Reading a nanobody interface on a Nif11 domain/cupin domain protein

A tyrosine set in a loop, with aspartates and glutamates close by, marks the binding site on this Nif11 domain/cupin domain protein from Peptoniphilaceae. The binder is a nanobody that meets the site with its CDR2 and CDR3 loops. Every complex here is a computer model, and every binding outcome is a prediction drawn from those models.

Target: MDKLYNIFKNIRFSSEDEIEEKIYEDDGIKVIRTMSLDQVTGFYDQDELEIVFLLKGKAQIEYEDGRRLDLGEGDSLVIRPHEIHRVSWQEEAVWLCIFRK

Starting nanobody: QVQLVESGGGLVQAGGSLRLSCAVSGRTSDIKGAGWFRQAPGKEREFVATIGWLPPYKLYADSVKGRFTISRDTAKNMVFLQMNSLKIEDTALYYCAVSLRGAGDRVTTEEFYNYWGQGTQVTVSS

In silico complex, binder last:
């Protein structure tokens, strides 16, 4: 795999499912690009700490307690292990997602 | 092609525990997630739990939350369902399934999953 990656090249969306690409992974960290046309999720529970950056588009993260965060381009946040959350809506979103194992 | 073999089913008394295993073999590099579904006699097959790894996620049916835990052993290509506090209504044929699809709102639907096992029977007695 080439060492140079451009997170804004070859952006594409599917009406069926989100598109996830693995940028990097080792024993401690996983880095992915997620491209989402408009998909929402159920309330996910995950073992990993996640740092997300919304690089294009718009989205909203909803937590189990009802708290909602609207994200625009350049926004980032930390989702802690077992912090139950969902994407409640999004519009042509390009995410950089970093998971610490 | 991908093959799935479930194991760990059996007869257990209510309140007991079982651990189901799903061995995944074949061309596994494109698999992004796995799930468990179940079918009780005379009922439609229903969602139980799902786990993803690209991206990571877990999701459970309301009827099993707090009692069942889905997990994965990446090195061994194994998916597990730990079932605690079993109830008579948990009696069913349990299916493992895997998906090549990206995450979204369809992770609880059968059509999200591309490959299926033949199932393992769980029978909960009083």
């Amino acid at each position: 795999m080439d060492k140079l990656y451009n997170i804004f090249k070859n952006i594409r969306f599917s009406s069926e499912d989100e598109i996830e690409e693995k940028i990097y992974e080792d024993d401690g960290i996983k880095v992915i690009r997620t491209m989402s046309l408009d998909q929402v999720t159920g309330f996910y529970d995950q073992d990993e700490l996640e740092i997300v950056f919304l690089l294009k588009g718009k989205a909203q993260i909803e937590y189990e307690d009802g708290r909602r965060l609207d994200l625009g381009e350049g926004d980032s946040l930390v989702i802690r292990p077992h912090e139950i959350h969902r994407v409640s809506w999004q519009e042509e979103a390009v995410w950089l997602c970093i998971f610490r194992k | 092609q991908v093959q799935l073999v479930e194991s760990g089913g059996g007869l257990v008394q209510a309140g007991g525990s079982l651990r189901l295993s799903c061995a995944v073999s074949g061309r596994t590099s494109d698999i992004k997630g796995a799930g468990w579904f179940r079918q009780a006699p005379g009922k439609e097959r229903e969602f139980v739990a799902t786990i993803g790894w690209l991206p990571p996620y877990k999701l459970y049916a309301d009827s099993v939350k707090g009692r069942f835990t889905i997990s994965r052993d990446t090195a061994k290509n194994m998916v597990f369902l730990q079932m605690n506090s079993l109830k008579i209504e948990d009696t069913a044929l349990y299916y493992c399934a895997v998906s090549l699809r990206g995450a979204g709102d369809r992770v609880t639907t059968e059509e999200f999953y591309n490959y299926w096992g033949q199932g393992t029977q769980v029978t909960v007695s009083s």

Numbering runs sequentially along each chain, not by an antibody scheme. Edits are always in the binder, and each variant is compared with the parent, the best design so far.

What do G102L and R106Y do in CDR3? G102 grazes target D17, E18 and E20, while R106 forms salt bridges with E16 and D17. Predicted binding is sharply reduced, with no reliable pose. Lost charge pairing or crowding by leucine could be responsible.

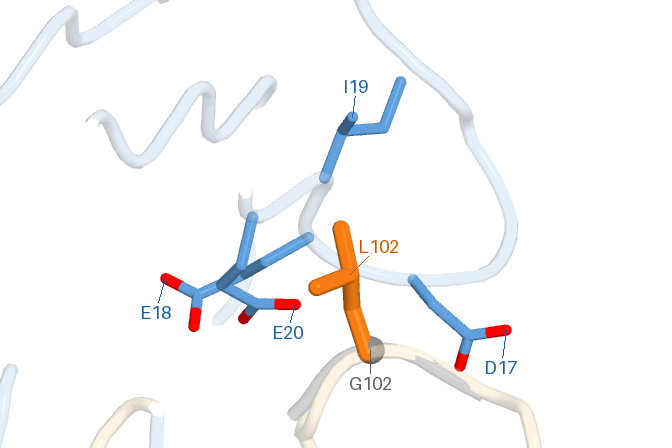
G102L is laid onto the parent's pose near target D17, E18 and E20, with the old side chain gray, the new one orange and target residues blue. Here and below, any dashes link polar atoms that lie close in one sampled model; the discussion ignores those that don't recur across predictions.

How do Y57S, K58R and D105R fare? Y57 rests on target Y44, K58 pairs with D47 and the D45 backbone, and D105 lies against V40. The variant scores far below the parent. The model cannot place it confidently, so the cause stays open.

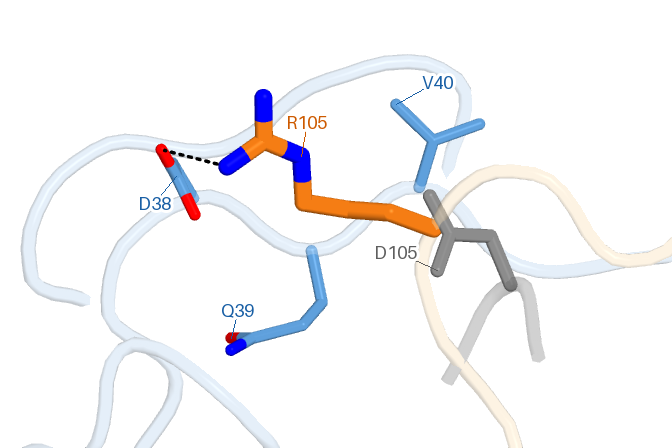
D105R is shown with target D38, Q39 and V40.

What follows from L54A and A103T? L54 lies against target E20 and I32, and the A103 backbone hydrogen-bonds to E20. Predicted affinity falls steeply, and no dependable pose emerges. Alanine may leave a gap, or branched threonine may fit poorly.

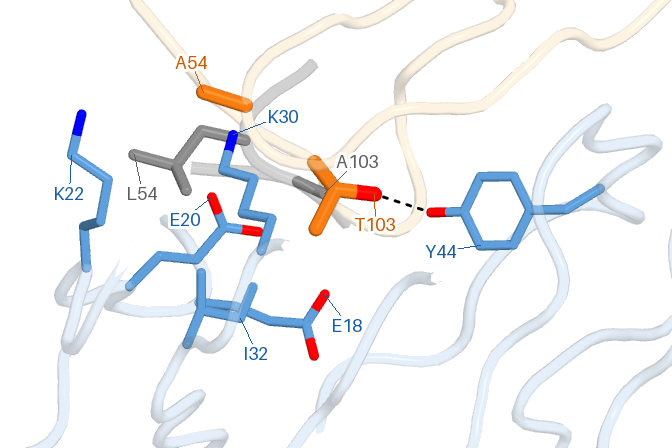
A103T and L54A appear with target E18, E20, K30 and I32.

What about W53Y with A103S? The backbones of W53 and A103 hydrogen-bond to target K30 and E20, respectively. Predicted binding is improved, and this variant becomes the parent. Y53 keeps the K30 bond, while S103 adds side-chain bonds to E18 and E20 and a backbone pairing with E18. A small hydroxyl plausibly suits these carboxylates, though neither edit is tried alone.

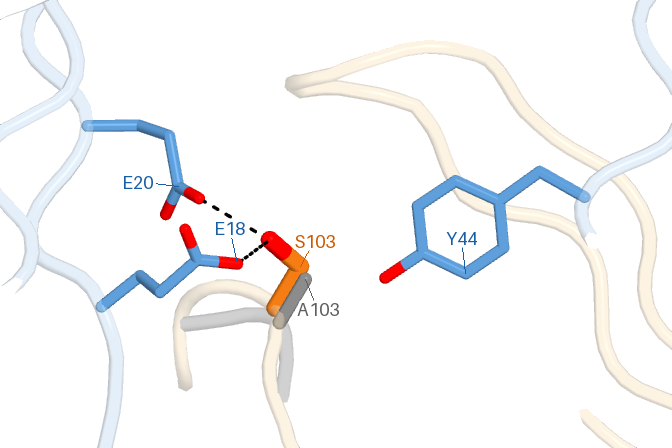
A103S is shown with target E18, E20 and Y44.

Where do Y57R and R106K lead? Y57 contacts target Y44, and R106 pairs with E16 and D17. This variant is expected to be a weaker binder. R57 keeps the Y44 contact, hydrogen-bonds to Q46 and forms a salt bridge with E50, but K106 finds no lasting partner. Losing the arginine at 106 may outweigh those gains.

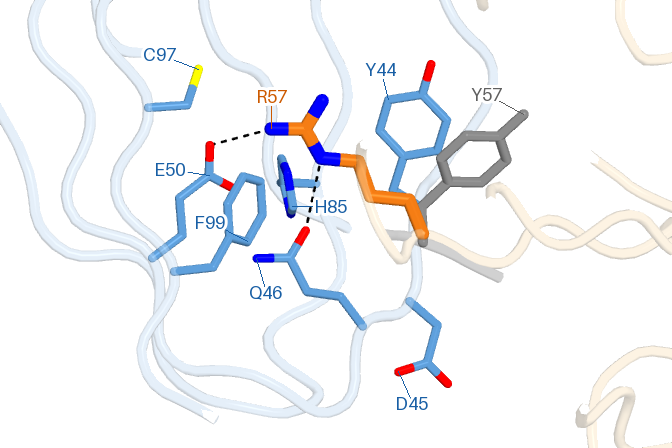
Y57R appears with target Y44, Q46, E50 and F99.

How does the binder take G102K and D105S? G102 brushes target E18 and E20, and D105 sits against Q39 and V40. The pair is predicted to be very harmful, leaving no trustworthy pose. Lysine's charge should suit the glutamates, so its length may be the difficulty, or the serine may be.

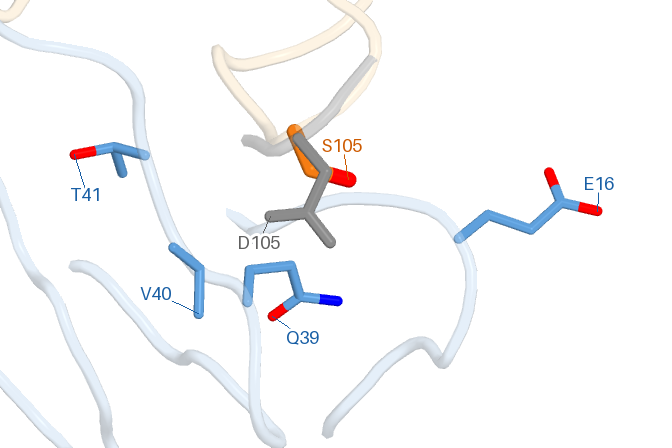
D105S is laid onto the parent's pose beside target Q39, V40 and T41.

What happens with P55D and L59S? P55 touches target E20, I32 and F99, while L59 covers G42 and F43. Predicted affinity falls a long way, and the pose is uncertain. Both edits remove nonpolar surface, and aspartate would probably repel E20.

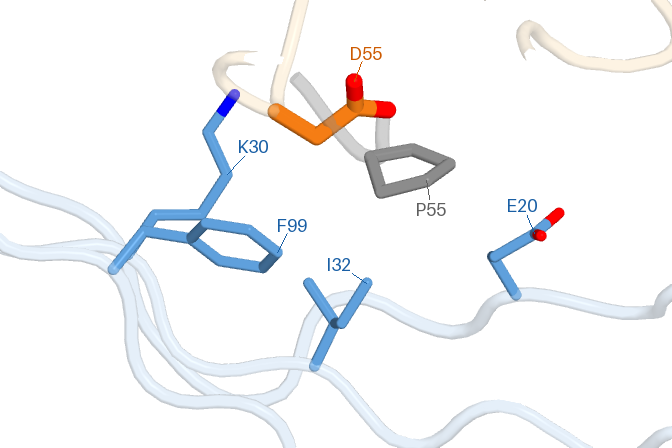
P55D is laid onto the parent's pose near target E20, I32 and F99.

How do P56E, S103A and D105Y compare? P56 rests on target E48 and F99, S103 bonds to E18 and E20, and D105 contacts Q39 and V40. The variant scores well below the parent and has no convincing pose. A new negative charge near E48, the lost hydroxyl and the bulky tyrosine are all suspects.

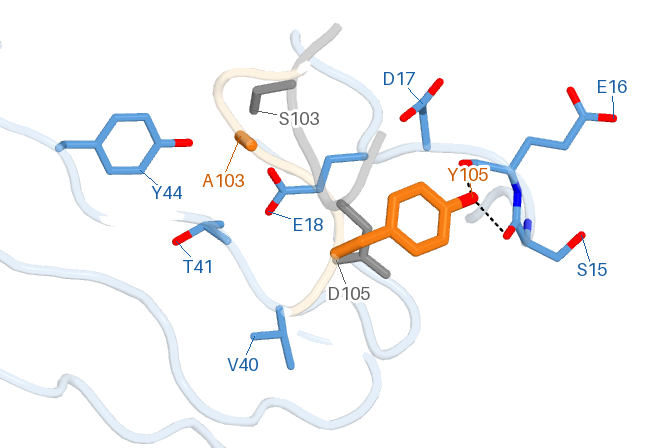
S103A and D105Y are shown with target E16, E18, V40 and Y44.

What comes of Y57R, D105K and R106P? The old residues touch target Y44, Q39 and V40, and E16 and D17, respectively. A much weaker binder is expected, with no settled pose. Proline cannot replace the salt bridges of R106 and may also distort CDR3.

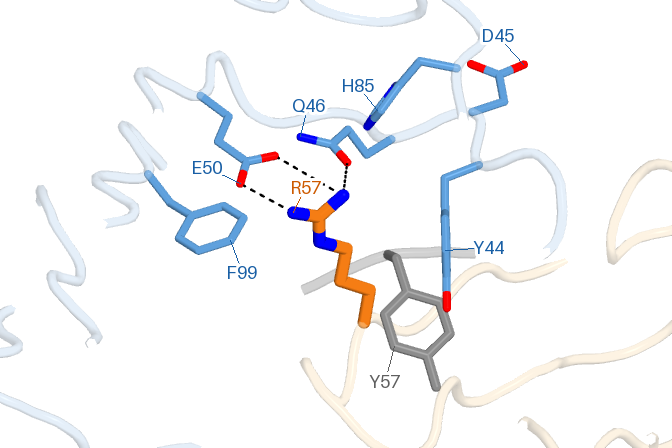
Y57R is shown with target Y44, Q46, E50 and H85.

And Y57R with P55A and D105T? Y57 lies on target Y44, P55 on E20, I32 and F99, and D105 on Q39 and V40. Predicted binding is greatly improved, and all three edits carry forward. R57 lies against Y44 and F99, bonds to Q46 and pairs with E50. A55 keeps the F99 contact, and T105 hydrogen-bonds to the V40 backbone. Unlike the earlier Y57R variants, this one retains R106, which may let the gains at 57 count, although A55 and T105 could matter as much.

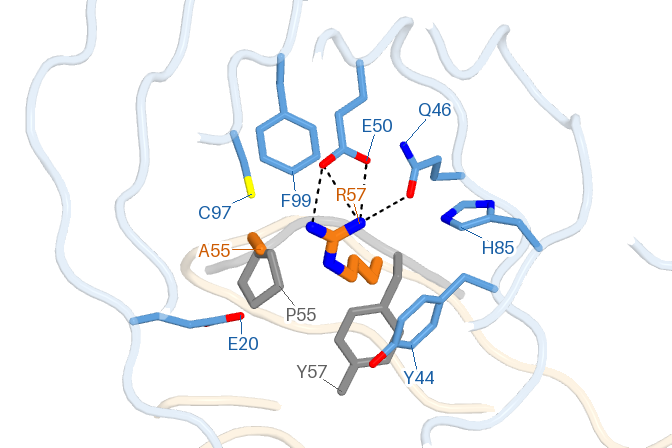
Y57R and P55A appear with target E20, Y44, Q46, E50 and F99.

What is the effect of Y53W and L59R? Y53 bonds through its backbone to target K30, and L59 spans G42, F43 and Y44. Predicted affinity falls markedly. W53 and R59 only skim their neighbors, and binder T105 loses its V40 bond. Arginine may be a poor substitute for leucine on this aromatic stretch.

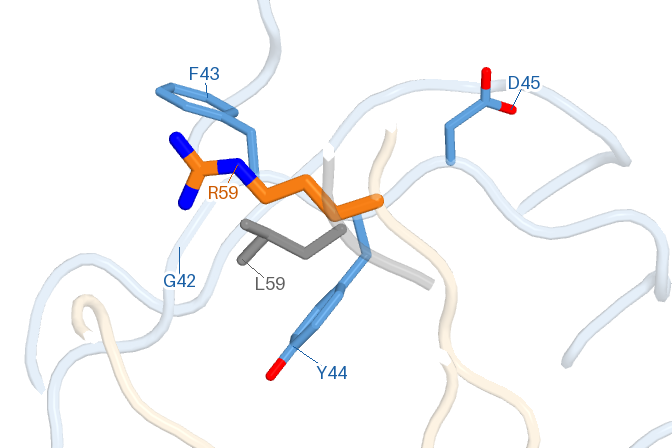
L59R is shown with target G42, F43, Y44 and D45.

How do A34S and G102S turn out? A34, in CDR1, has no persistent target contact, and G102 grazes target D17 and E18. The pair is predicted to be helpful and joins the parent. S102 settles against E20, perhaps filling a space too tight for leucine or lysine. S34 stays off the target, so contacts explain no contribution from it.

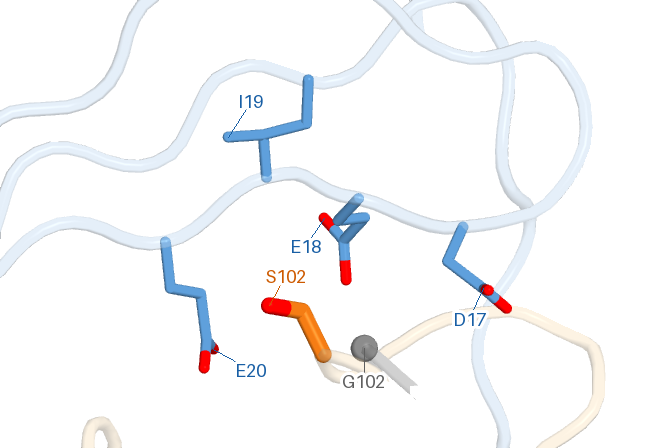
G102S appears with target D17, E18, I19 and E20.

What do L54I, S102T and G104D bring? L54 and S102 both touch target E20, L54 also bonds to K30, and G104 is in faint contact with E18 and Q39. The variant scores below the parent. I54 keeps its partners and T102 adds a bond to the E18 backbone, but D104 puts negative charge beside E18, and binder S103 loses its bonds there. Repulsion is a plausible cause.

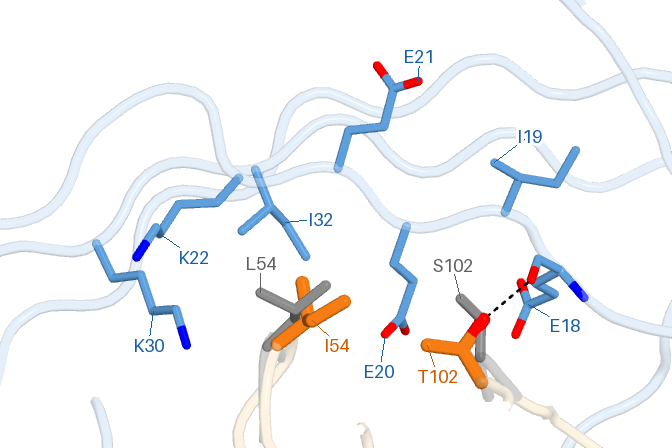
L54I and S102T are shown with target E18, E20, K30 and I32.

What of R101L and F112Y? R101 forms salt bridges with target E16 and D17, and F112 leans on D17. Predicted binding is reduced. L101 hardly reaches D17, and Y112 has no stable contact. New backbone hydrogen bonds elsewhere in CDR3 apparently do not make up for the lost charge pairing.

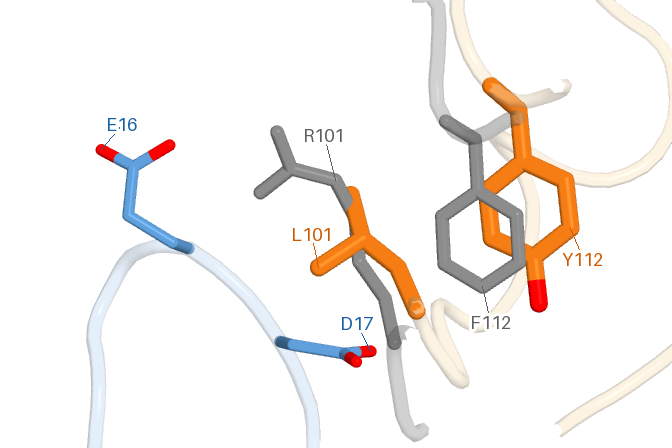
R101L and F112Y appear with target E16 and D17.

How do L59Y and G104N perform? L59 sits on target G42 and Y44, while G104 skims E18 and Q39. The result is expected to be a weaker binder. Y59 shifts to F43, and N104 bonds to E18, E20 and Y44. Yet binder S103 lets go of E18 and R101 loses its D17 salt bridge, so the new bonds may displace more useful ones.

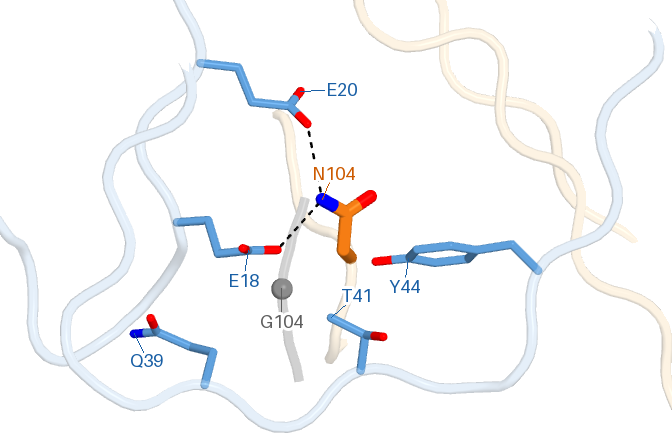
G104N is shown with target E18, E20, T41 and Y44.

What changes with S102H and F112R? S102 contacts target E20, and F112 contacts D17. Predicted affinity falls. R112 gains a salt bridge with D17, but H102 scarcely meets E20, and the binder loses its S103 bonds to E18 and its T105 bond to V40. Histidine may be too large to let the loop seat.

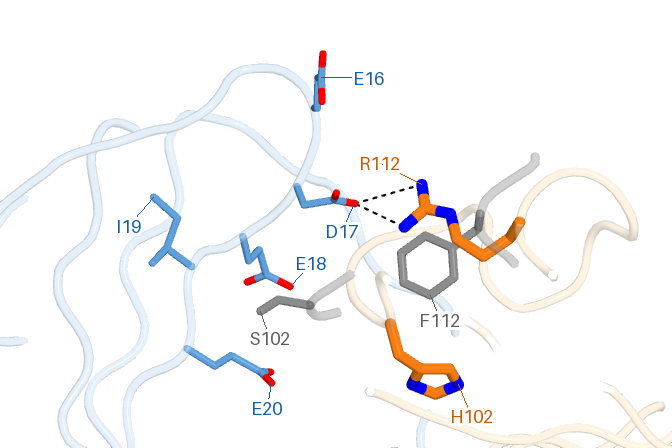
S102H and F112R appear with target D17, E18 and E20.

What results from L54R and G104A? L54 touches target E20 and bonds to K30, and G104 brushes E18 and Q39. The variant scores far below the parent. R54 keeps those partners and adds a bond to the E20 backbone, while A104 presses on E18 and T41. Binder S103 again loses E18, as in every variant replacing G104, suggesting that the loop needs glycine there. R54 also brings positive charge near target K22 and K30, which may add to the cost.

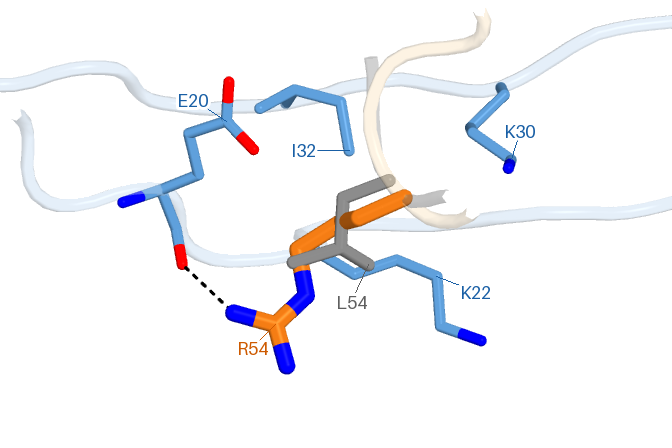
L54R is shown with target E20, K22, K30 and I32.

The best design overall carries A34S, W53Y, P55A, Y57R, G102S, A103S and D105T. It has a confidently modeled interface and is predicted to bind far better than the start.

Final nanobody: QVQLVESGGGLVQAGGSLRLSCAVSGRTSDIKGSGWFRQAPGKEREFVATIGYLAPRKLYADSVKGRFTISRDTAKNMVFLQMNSLKIEDTALYYCAVSLRSSGTRVTTEEFYNYWGQGTQVTVSS

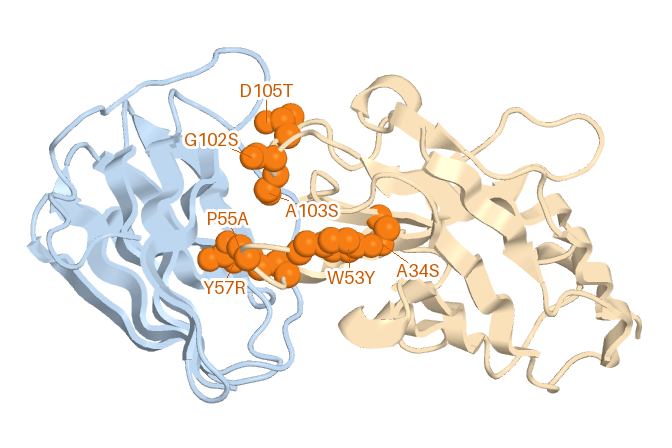
The final complex shows the target in pale blue and the binder in pale orange, with side chains that differ from the start as orange spheres.

Because the edits come in groups, individual preferences remain inferences. In CDR3, the predictions favor arginines at 101 and 106 facing target E16 and D17, small serines at 102 and 103 beside E20 and E18, glycine at 104, and threonine at 105 bonding to the V40 backbone. In CDR2, they favor arginine at 57 reaching past target Y44 to Q46 and E50, with K58 paired to D47. Compact nonpolar A55 and P56 cover target F99, leucines at 54 and 59 cover E20 and Y44, and Y53 holds K30 through its backbone.

The predictions disfavor new acidic side chains near the target's glutamates, bulk at 102, any side chain tried at 104, and replacing R101 or R106. Even on this acidic site, added positive charge or extra hydrogen bonds are not enough when existing contacts give way.